# A minibinder against a TauD/TfdA-like protein

The target is a TauD/TfdA-like domain-containing protein from Bacteroidota: MTEQELISLKERGWTEFQSGSSDNELISIASKIGKVLNHPNGQSVFTLKPKAKNEQGVGTFSDKYGFGNFPFHTDTAFLKKPARFILMHSSEPSDCSTTIIFKKDFWNLLDEKDKSNAERSVYLVKTHKERFYTSFVFRENNVEGIKYDPACMHPFNASAKEFDQTFREILKVVKPKNVQWNGNKTVLIDNWKSLHGRSSAKNDTKRELKRIYIN

The starting design is a helical minibinder of 73 residues: SIKFSSDPKELSKALKRALNKEENLDYYYAAVSAFVDLYESDRDAASEVFENVRGNDDDEYFEHMADHFKSRR

The two are predicted to dock like this:
Amino acid sequence: MTEQELISLKERGWTEFQSGSSDNELISIASKIGKVLNHPNGQSVFTLKPKAKNEQGVGTFSDKYGFGNFPFHTDTAFLKKPARFILMHSSEPSDCSTTIIFKKDFWNLLDEKDKSNAERSVYLVKTHKERFYTSFVFRENNVEGIKYDPACMHPFNASAKEFDQTFREILKVVKPKNVQWNGNKTVLIDNWKSLHGRSSAKNDTKRELKRIYIN
Amino acid sequence: SIKFSSDPKELSKALKRALNKEENLDYYYAAVSAFVDLYESDRDAASEVFENVRGNDDDEYFEHMADHFKSRR
């Protein structure tokens, strides 16, 4: 990873480059950006595989959507402090793309009422381990981020209910960045300043992505 | 800045207005800050405010809501 690629991550919220596929190399890349976190299962490097809807554990995105399109979301929204950066890597080419929508691309489509609803939003996070209130907008040490995951964040107050409706319409009209997986590719995204999703994997049931969370 | 009564009934009205977007964001932050101050000085009064704002009592979530409001001020 070059200095220009790191600057691109910090300034536009994403970067991409070619790299090797070993866990040690991916951890080395991630360590240059920040602290490598564990996934909830205790692993630093998590391997995602496309699975049929019935093959996944209850409550995962794969359980809910199978090979279809994943909705736009941020990762680790079930934590009070979500992971700042996500590293994703695929050794193999894939027809299924990863899609990214940046806060800077949708925030100005919101009027002041919508921005106020986002700021005042209260969502209840419900998982088997976590129950707490949160908002679409959060702040850590004067750094502002967004979190949004319809799988675990449930609108609690009127502001959240109204924002959720508006935001779903906004997501239909914002043009996403498409990441093409053309082999031996690493992608980094700013998880506090973007949402991501996946196009259908119906024609690519063998694609494996490796993922690392970074603070 | 805006100052609110520490009386649970009056603060409940103010916080409801703020959370239901009946007032501007400055009012919202002031109401949230007033709740956190009450929570830190009189836990029972703050619990009464929460019950009035939520409508249905769920004591498990009171501490989580207080933590959320601390993060907002």

The site on the target includes a helix carrying Glu119 and Arg120, strand residues from Arg131 to Arg139, and a loop and helix running from Phe156 to Glu162. All structures and binding outcomes here are a model's predictions, not measurements. Each design makes one change to the best design so far.

## Helices 4 and 2 of the binder

What happens when the binder's Tyr61 changes to Glu?

Prediction: The design far outperforms the start in silico. In helix 4, tyrosine lies against the target's Leu124, Arg131 and Tyr133 and hydrogen-bonds to Arg131. Glutamate instead forms a salt bridge with Arg131 and a hydrogen bond to Tyr133, suggesting that complementary charge suits this spot better than bulk. Elsewhere, helix 1 gains contacts with target Ala158 and Ser159, while binder Lys21 loses a salt bridge. Glu61 is carried forward.

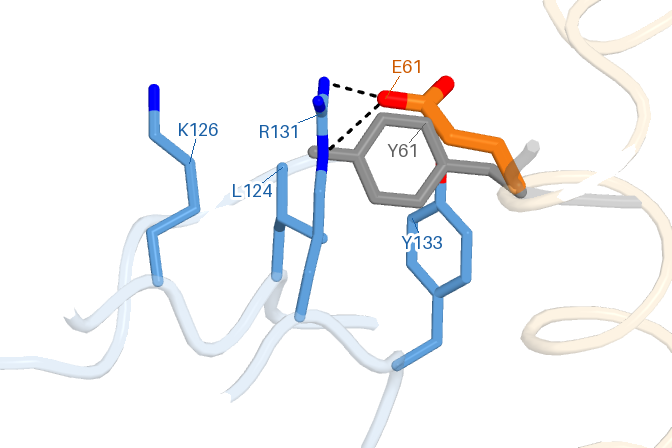
Tyr61 to Glu, with the old side chain gray, the new one orange, and target residues Leu124, Lys126, Arg131 and Tyr133 blue. In every panel, a dashed line is a polar contact in that particular model; some don't hold up in repeat predictions, and the text doesn't count them.

How does His64 to Lys fare, one turn along the helix?

Prediction: It comes out far behind. Histidine hydrogen-bonds to the backbone of target Arg131 and rests against Arg131, Phe132 and Tyr133. Lysine only grazes this strand, and the binder shifts. Its positive charge may be unwelcome near the target's Arg131 and Lys80.

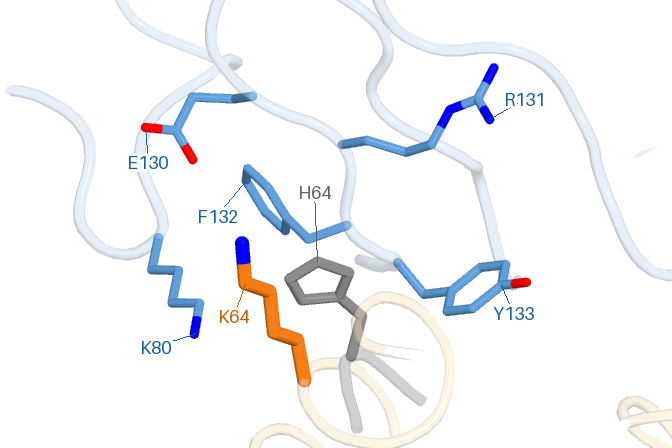
His64 to Lys, beside target Lys80, Arg131, Phe132 and Tyr133.

What about Leu25 to Ile, in helix 2?

Prediction: This change is computed to be strongly unfavorable. Both side chains sit against target Glu119 and Arg120, so the local contacts do not explain it. Isoleucine branches closer to the backbone and may seat the helix differently; helix 1 loses contacts with target Ala158 and Ser159.

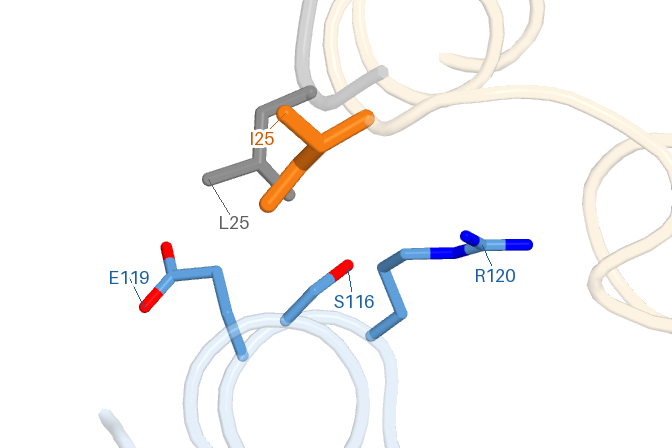
Leu25 to Ile, with target Ser116, Glu119 and Arg120.

Back in helix 4, what does Glu61 to Leu do?

Prediction: Computed binding is much weaker. Leucine can form neither the salt bridge to target Arg131 nor the hydrogen bond to Tyr133, a likely cause, although the model cannot place this binder reliably.

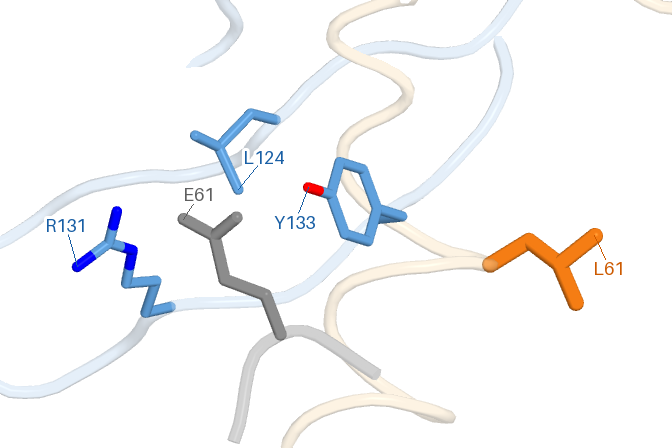
Glu61 to Leu, laid onto the earlier design's pose, with target Leu124, Arg131 and Tyr133.

## Around the loop between helices 1 and 2

How does the binder respond to Glu23 to Pro?

Prediction: The design comes out far ahead. The loop glutamate only brushes target Ser116 and Arg120, whereas with proline the backbone hydrogen-bonds to Ser116. Proline's ring restricts backbone motion and may hold the loop in a shape that fits. Pro23 joins Glu61 in the best design so far.

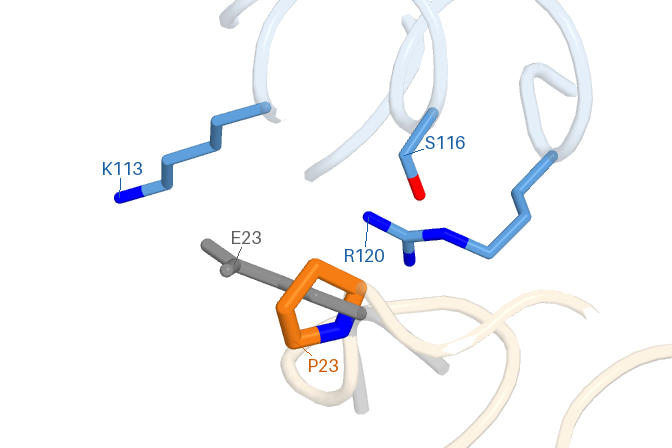
Glu23 to Pro, near target Lys113, Ser116 and Arg120.

What follows from Ala18 to Met, in helix 1?

Prediction: The change is expected to weaken binding greatly. Alanine's backbone hydrogen bond to target Arg120 disappears, and methionine hardly reaches target Asn157. Neighboring hydrogen bonds rearrange too, suggesting that a larger side chain disturbs how this helix end sits.

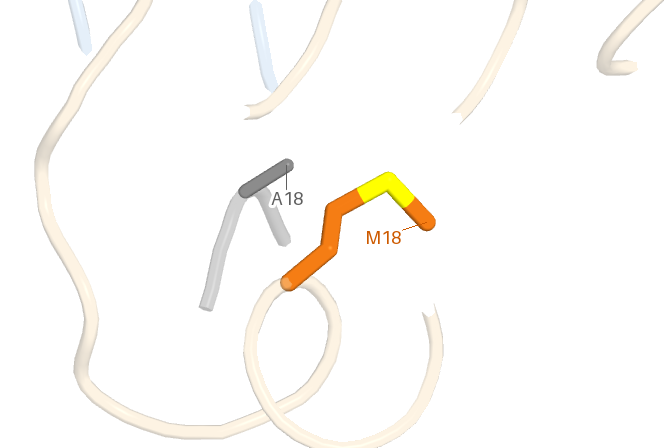
Ala18 to Met, with no target residue close enough to draw.

What is the effect of Pro23 to Ser?

Prediction: It underperforms by a wide margin in silico. Serine keeps the backbone hydrogen bond to target Ser116, so that bond alone cannot account for proline's advantage. Loop stiffness is the more plausible explanation.

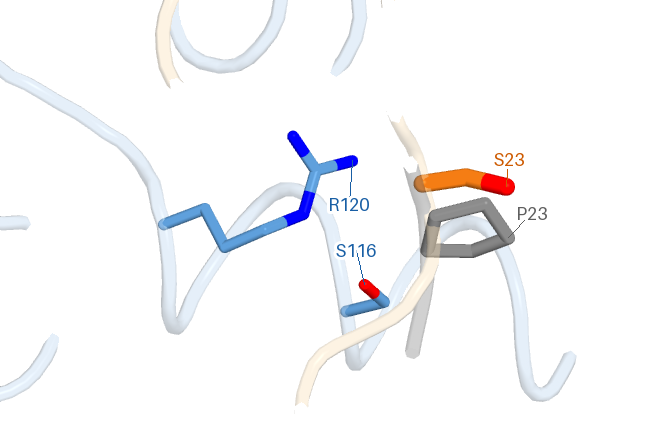
Pro23 to Ser, beside target Ser116 and Arg120.

Where does Leu19 to Gly leave the design?

Prediction: It falls far behind, with no dependable placement on the target. Leucine's backbone hydrogen-bonds to target Asn157 and Ser159. Glycine has the same backbone groups, but its flexibility may loosen the end of helix 1 that presents them.

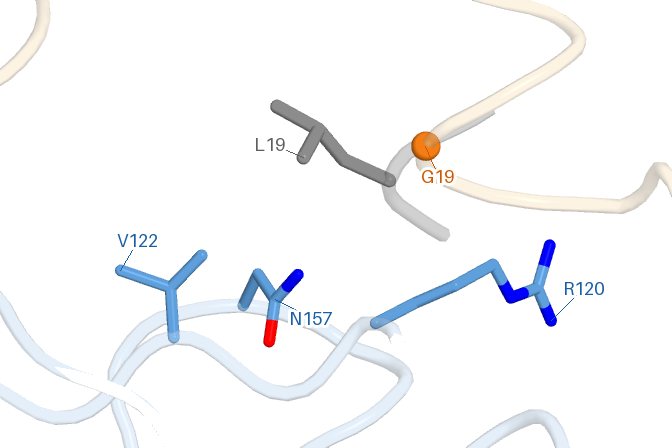
Leu19 to Gly, with target Arg120, Val122 and Asn157.

Across the loop in helix 2, how does Tyr28 to Gln compare?

Prediction: Modelled binding is much weaker. Tyrosine lies against target Arg120, and aromatic rings make good partners for arginine's flat, charged end. Losing the ring may be the cause, but the glutamine design's position is too uncertain to read contacts from.

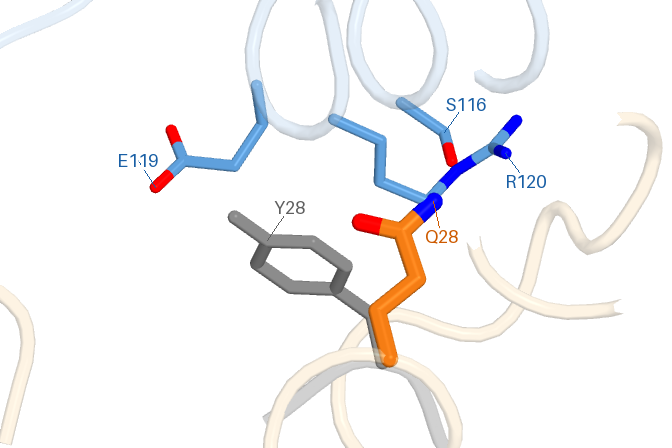
Tyr28 to Gln, laid onto the earlier design's pose, with target Ser116, Glu119 and Arg120.

## The arginines of binder helices 3 and 4

What does Arg54 to Trp do in helix 3?

Prediction: The change is computed to be favorable. Arginine hydrogen-bonds to target Tyr133 and touches Phe156. Tryptophan gives up the bond but stays against Phe156, where an aromatic partner probably fits better. Binder Glu61 also gains packing against target Arg131, as does binder Met65 against target Val122. Trp54 is kept alongside Pro23 and Glu61.

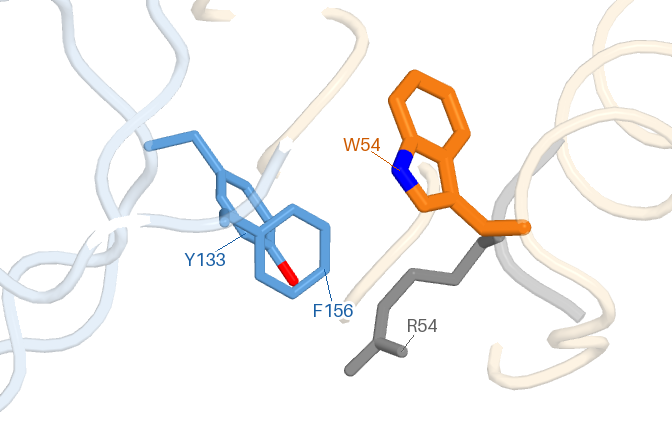
Arg54 to Trp, beside target Tyr133 and Phe156.

What does Arg72 to Tyr do at the end of helix 4?

Prediction: This design underperforms heavily in silico, and its docking is uncertain. Arginine forms a salt bridge with target Glu119 and hydrogen-bonds to the backbones of Glu119 and Val137. Neutral tyrosine cannot reproduce that network, which seems to outweigh any repulsion from the target's nearby Arg139.

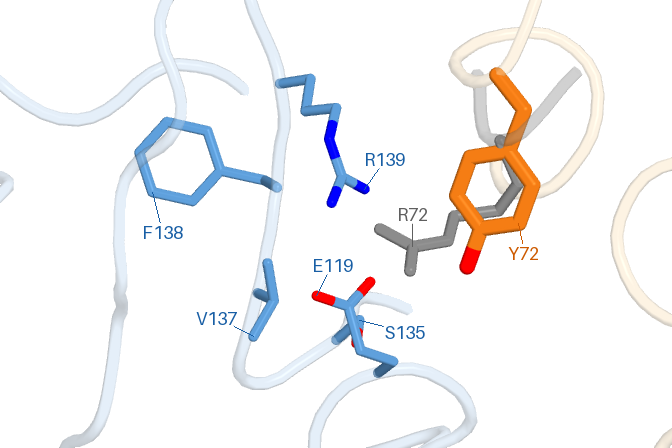
Arg72 to Tyr, with target Glu119, Val137 and Arg139.

## Facing the target's Arg120

How does the binder's Leu25 to Asp turn out?

Prediction: It is expected to weaken binding sharply, and the model settles on no convincing complex. Leucine covers target Ser116, Glu119 and Arg120. Aspartate offers less nonpolar surface and would bring negative charge near Glu119. Since isoleucine also falls behind, leucine's shape seems to matter as well.

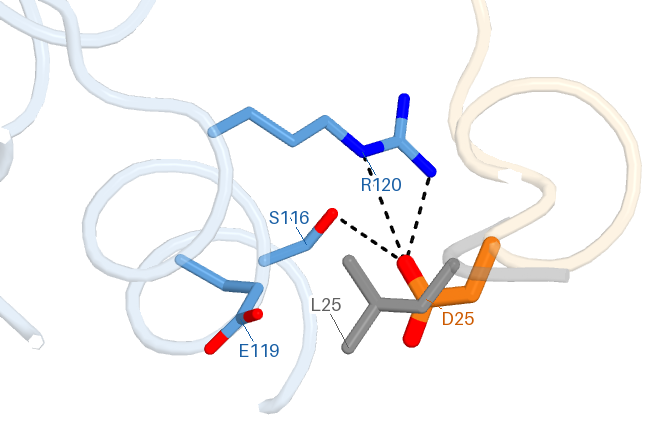
Leu25 to Asp, near target Ser116, Glu119 and Arg120.

What happens with Ala18 to Trp?

Prediction: The design comes out far behind. The backbone hydrogen bond to target Arg120 survives, but binder Asn20 and Tyr29 lose theirs to target Ala158 and Arg139, respectively. As with methionine, bulk here appears to unsettle contacts elsewhere.

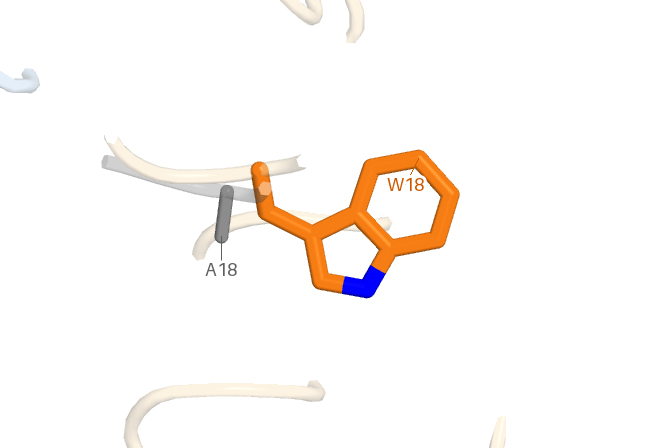
Ala18 to Trp, with no target residue near enough to show.

What if Pro23 changes to Glu, the starting residue?

Prediction: Computed binding is far weaker. The loop's backbone hydrogen bond moves from target Ser116 to Arg120, and helix 1 loses contacts with target Asn157 and Ala158. A regained salt bridge from binder Lys21 to target Glu162 does not compensate, consistent with proline shaping the loop.

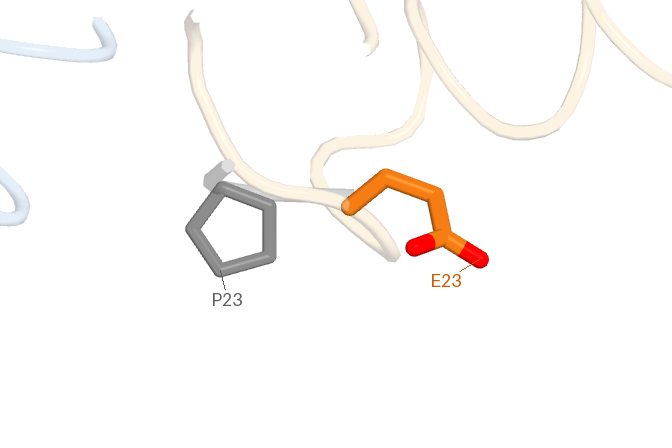
Pro23 to Glu, with the old binder laid onto the new pose and no target residue close enough to draw.

## Around the target's Ala158 and Arg131

How does Asn20 to Asp fare in the binder's helix 1?

Prediction: The two designs are about level in silico. These similarly shaped residues both touch target Ala158 and hydrogen-bond to its backbone. Aspartate adds a hydrogen bond to target Asn157 without a clear benefit, and Asn20 stays.

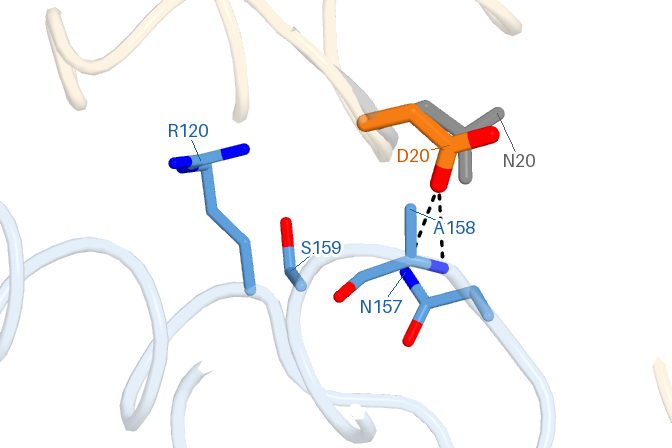
Asn20 to Asp, with target Arg120, Asn157, Ala158 and Ser159.

What comes of His64 to Leu?

Prediction: Modelled binding is essentially unchanged. Leucine loses the hydrogen bond to the backbone of target Arg131 but nestles against Arg131 and Tyr133, while binder His68 gains a bond to the backbone of Tyr133. Taken with lysine, this suggests that close packing matters more here than histidine's hydrogen bond. His64 is retained.

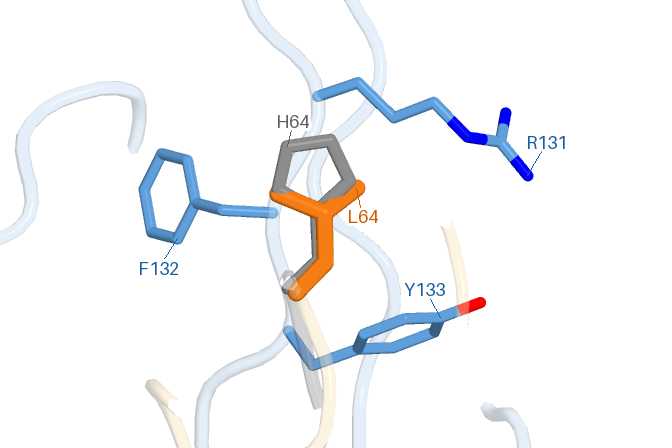
His64 to Leu, beside target Arg131, Phe132 and Tyr133.

With Pro23 and Trp54 present, what does Glu61 to Tyr do?

Prediction: The change is computed to be highly unfavorable, leaving the binder without a reliable placement. Like leucine, tyrosine has no negative charge, again pointing to the salt bridge with target Arg131.

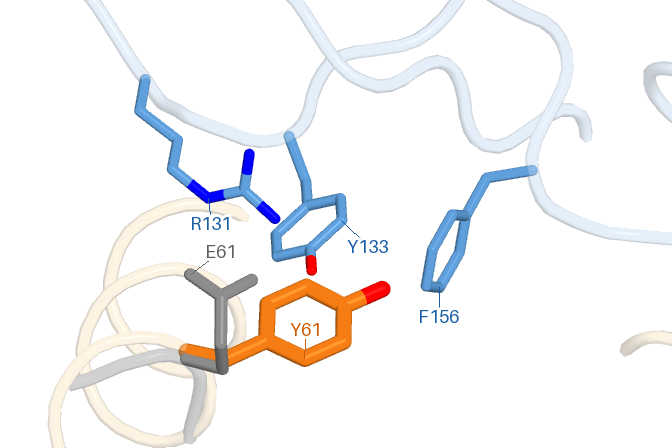
Glu61 to Tyr, laid onto the earlier design's pose, with target Arg131, Tyr133 and Phe156.

How does Asn20 to Val compare?

Prediction: It trails far behind the best design so far. Valine's nonpolar side chain cannot hydrogen-bond to target Ala158 and only skims it, and binder Leu19 loses its bond to target Asn157. A short polar side chain seems to suit this helix end.

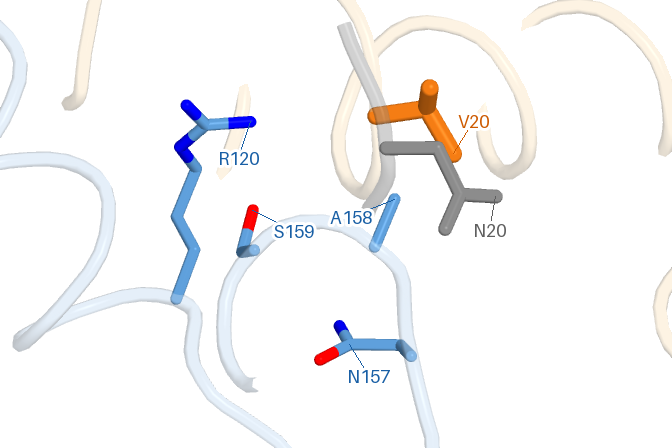
Asn20 to Val, near target Arg120, Asn157, Ala158 and Ser159.

## The whole interface

The best design overall combines Tyr61 to Glu, Glu23 to Pro and Arg54 to Trp. It far outperforms the start in silico, and its interface is predicted with confidence.

Its sequence is: SIKFSSDPKELSKALKRALNKEPNLDYYYAAVSAFVDLYESDRDAASEVFENVWGNDDDEEFEHMADHFKSRR

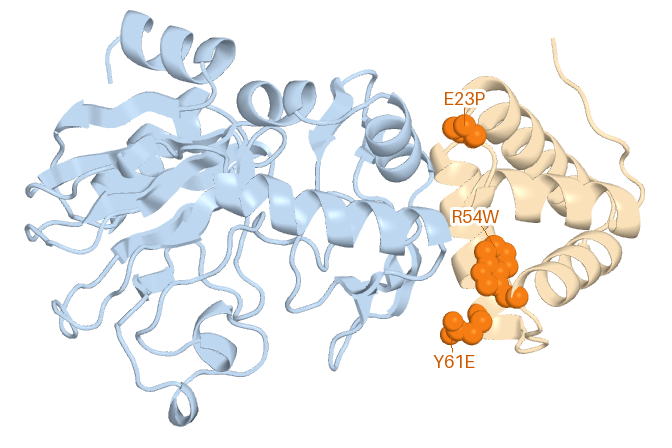
The final complex, with the target pale blue, the binder pale orange and the side chains that differ from the start as orange spheres.

Along the target's Arg131, Tyr133 and Phe156, the predictions favor a binder with negatively charged Glu61, aromatic Trp54, and a well-packed histidine or leucine at 64. Around target Glu119 and Arg120, they favor the shape of Leu25, the ring of Tyr28 and the positive charge of Arg72. Where the binder uses its backbone, they prefer small Ala18, helix-forming Leu19 and rigid Pro23, with asparagine or aspartate at 20 to bond to target Ala158.

The predictions argue against bulk at binder position 18, glycine at 19, valine at 20, a more flexible residue at 23, isoleucine or aspartate at 25, and lysine at 64. They also disfavor giving up the ring at 28 or the charges at 61 and 72.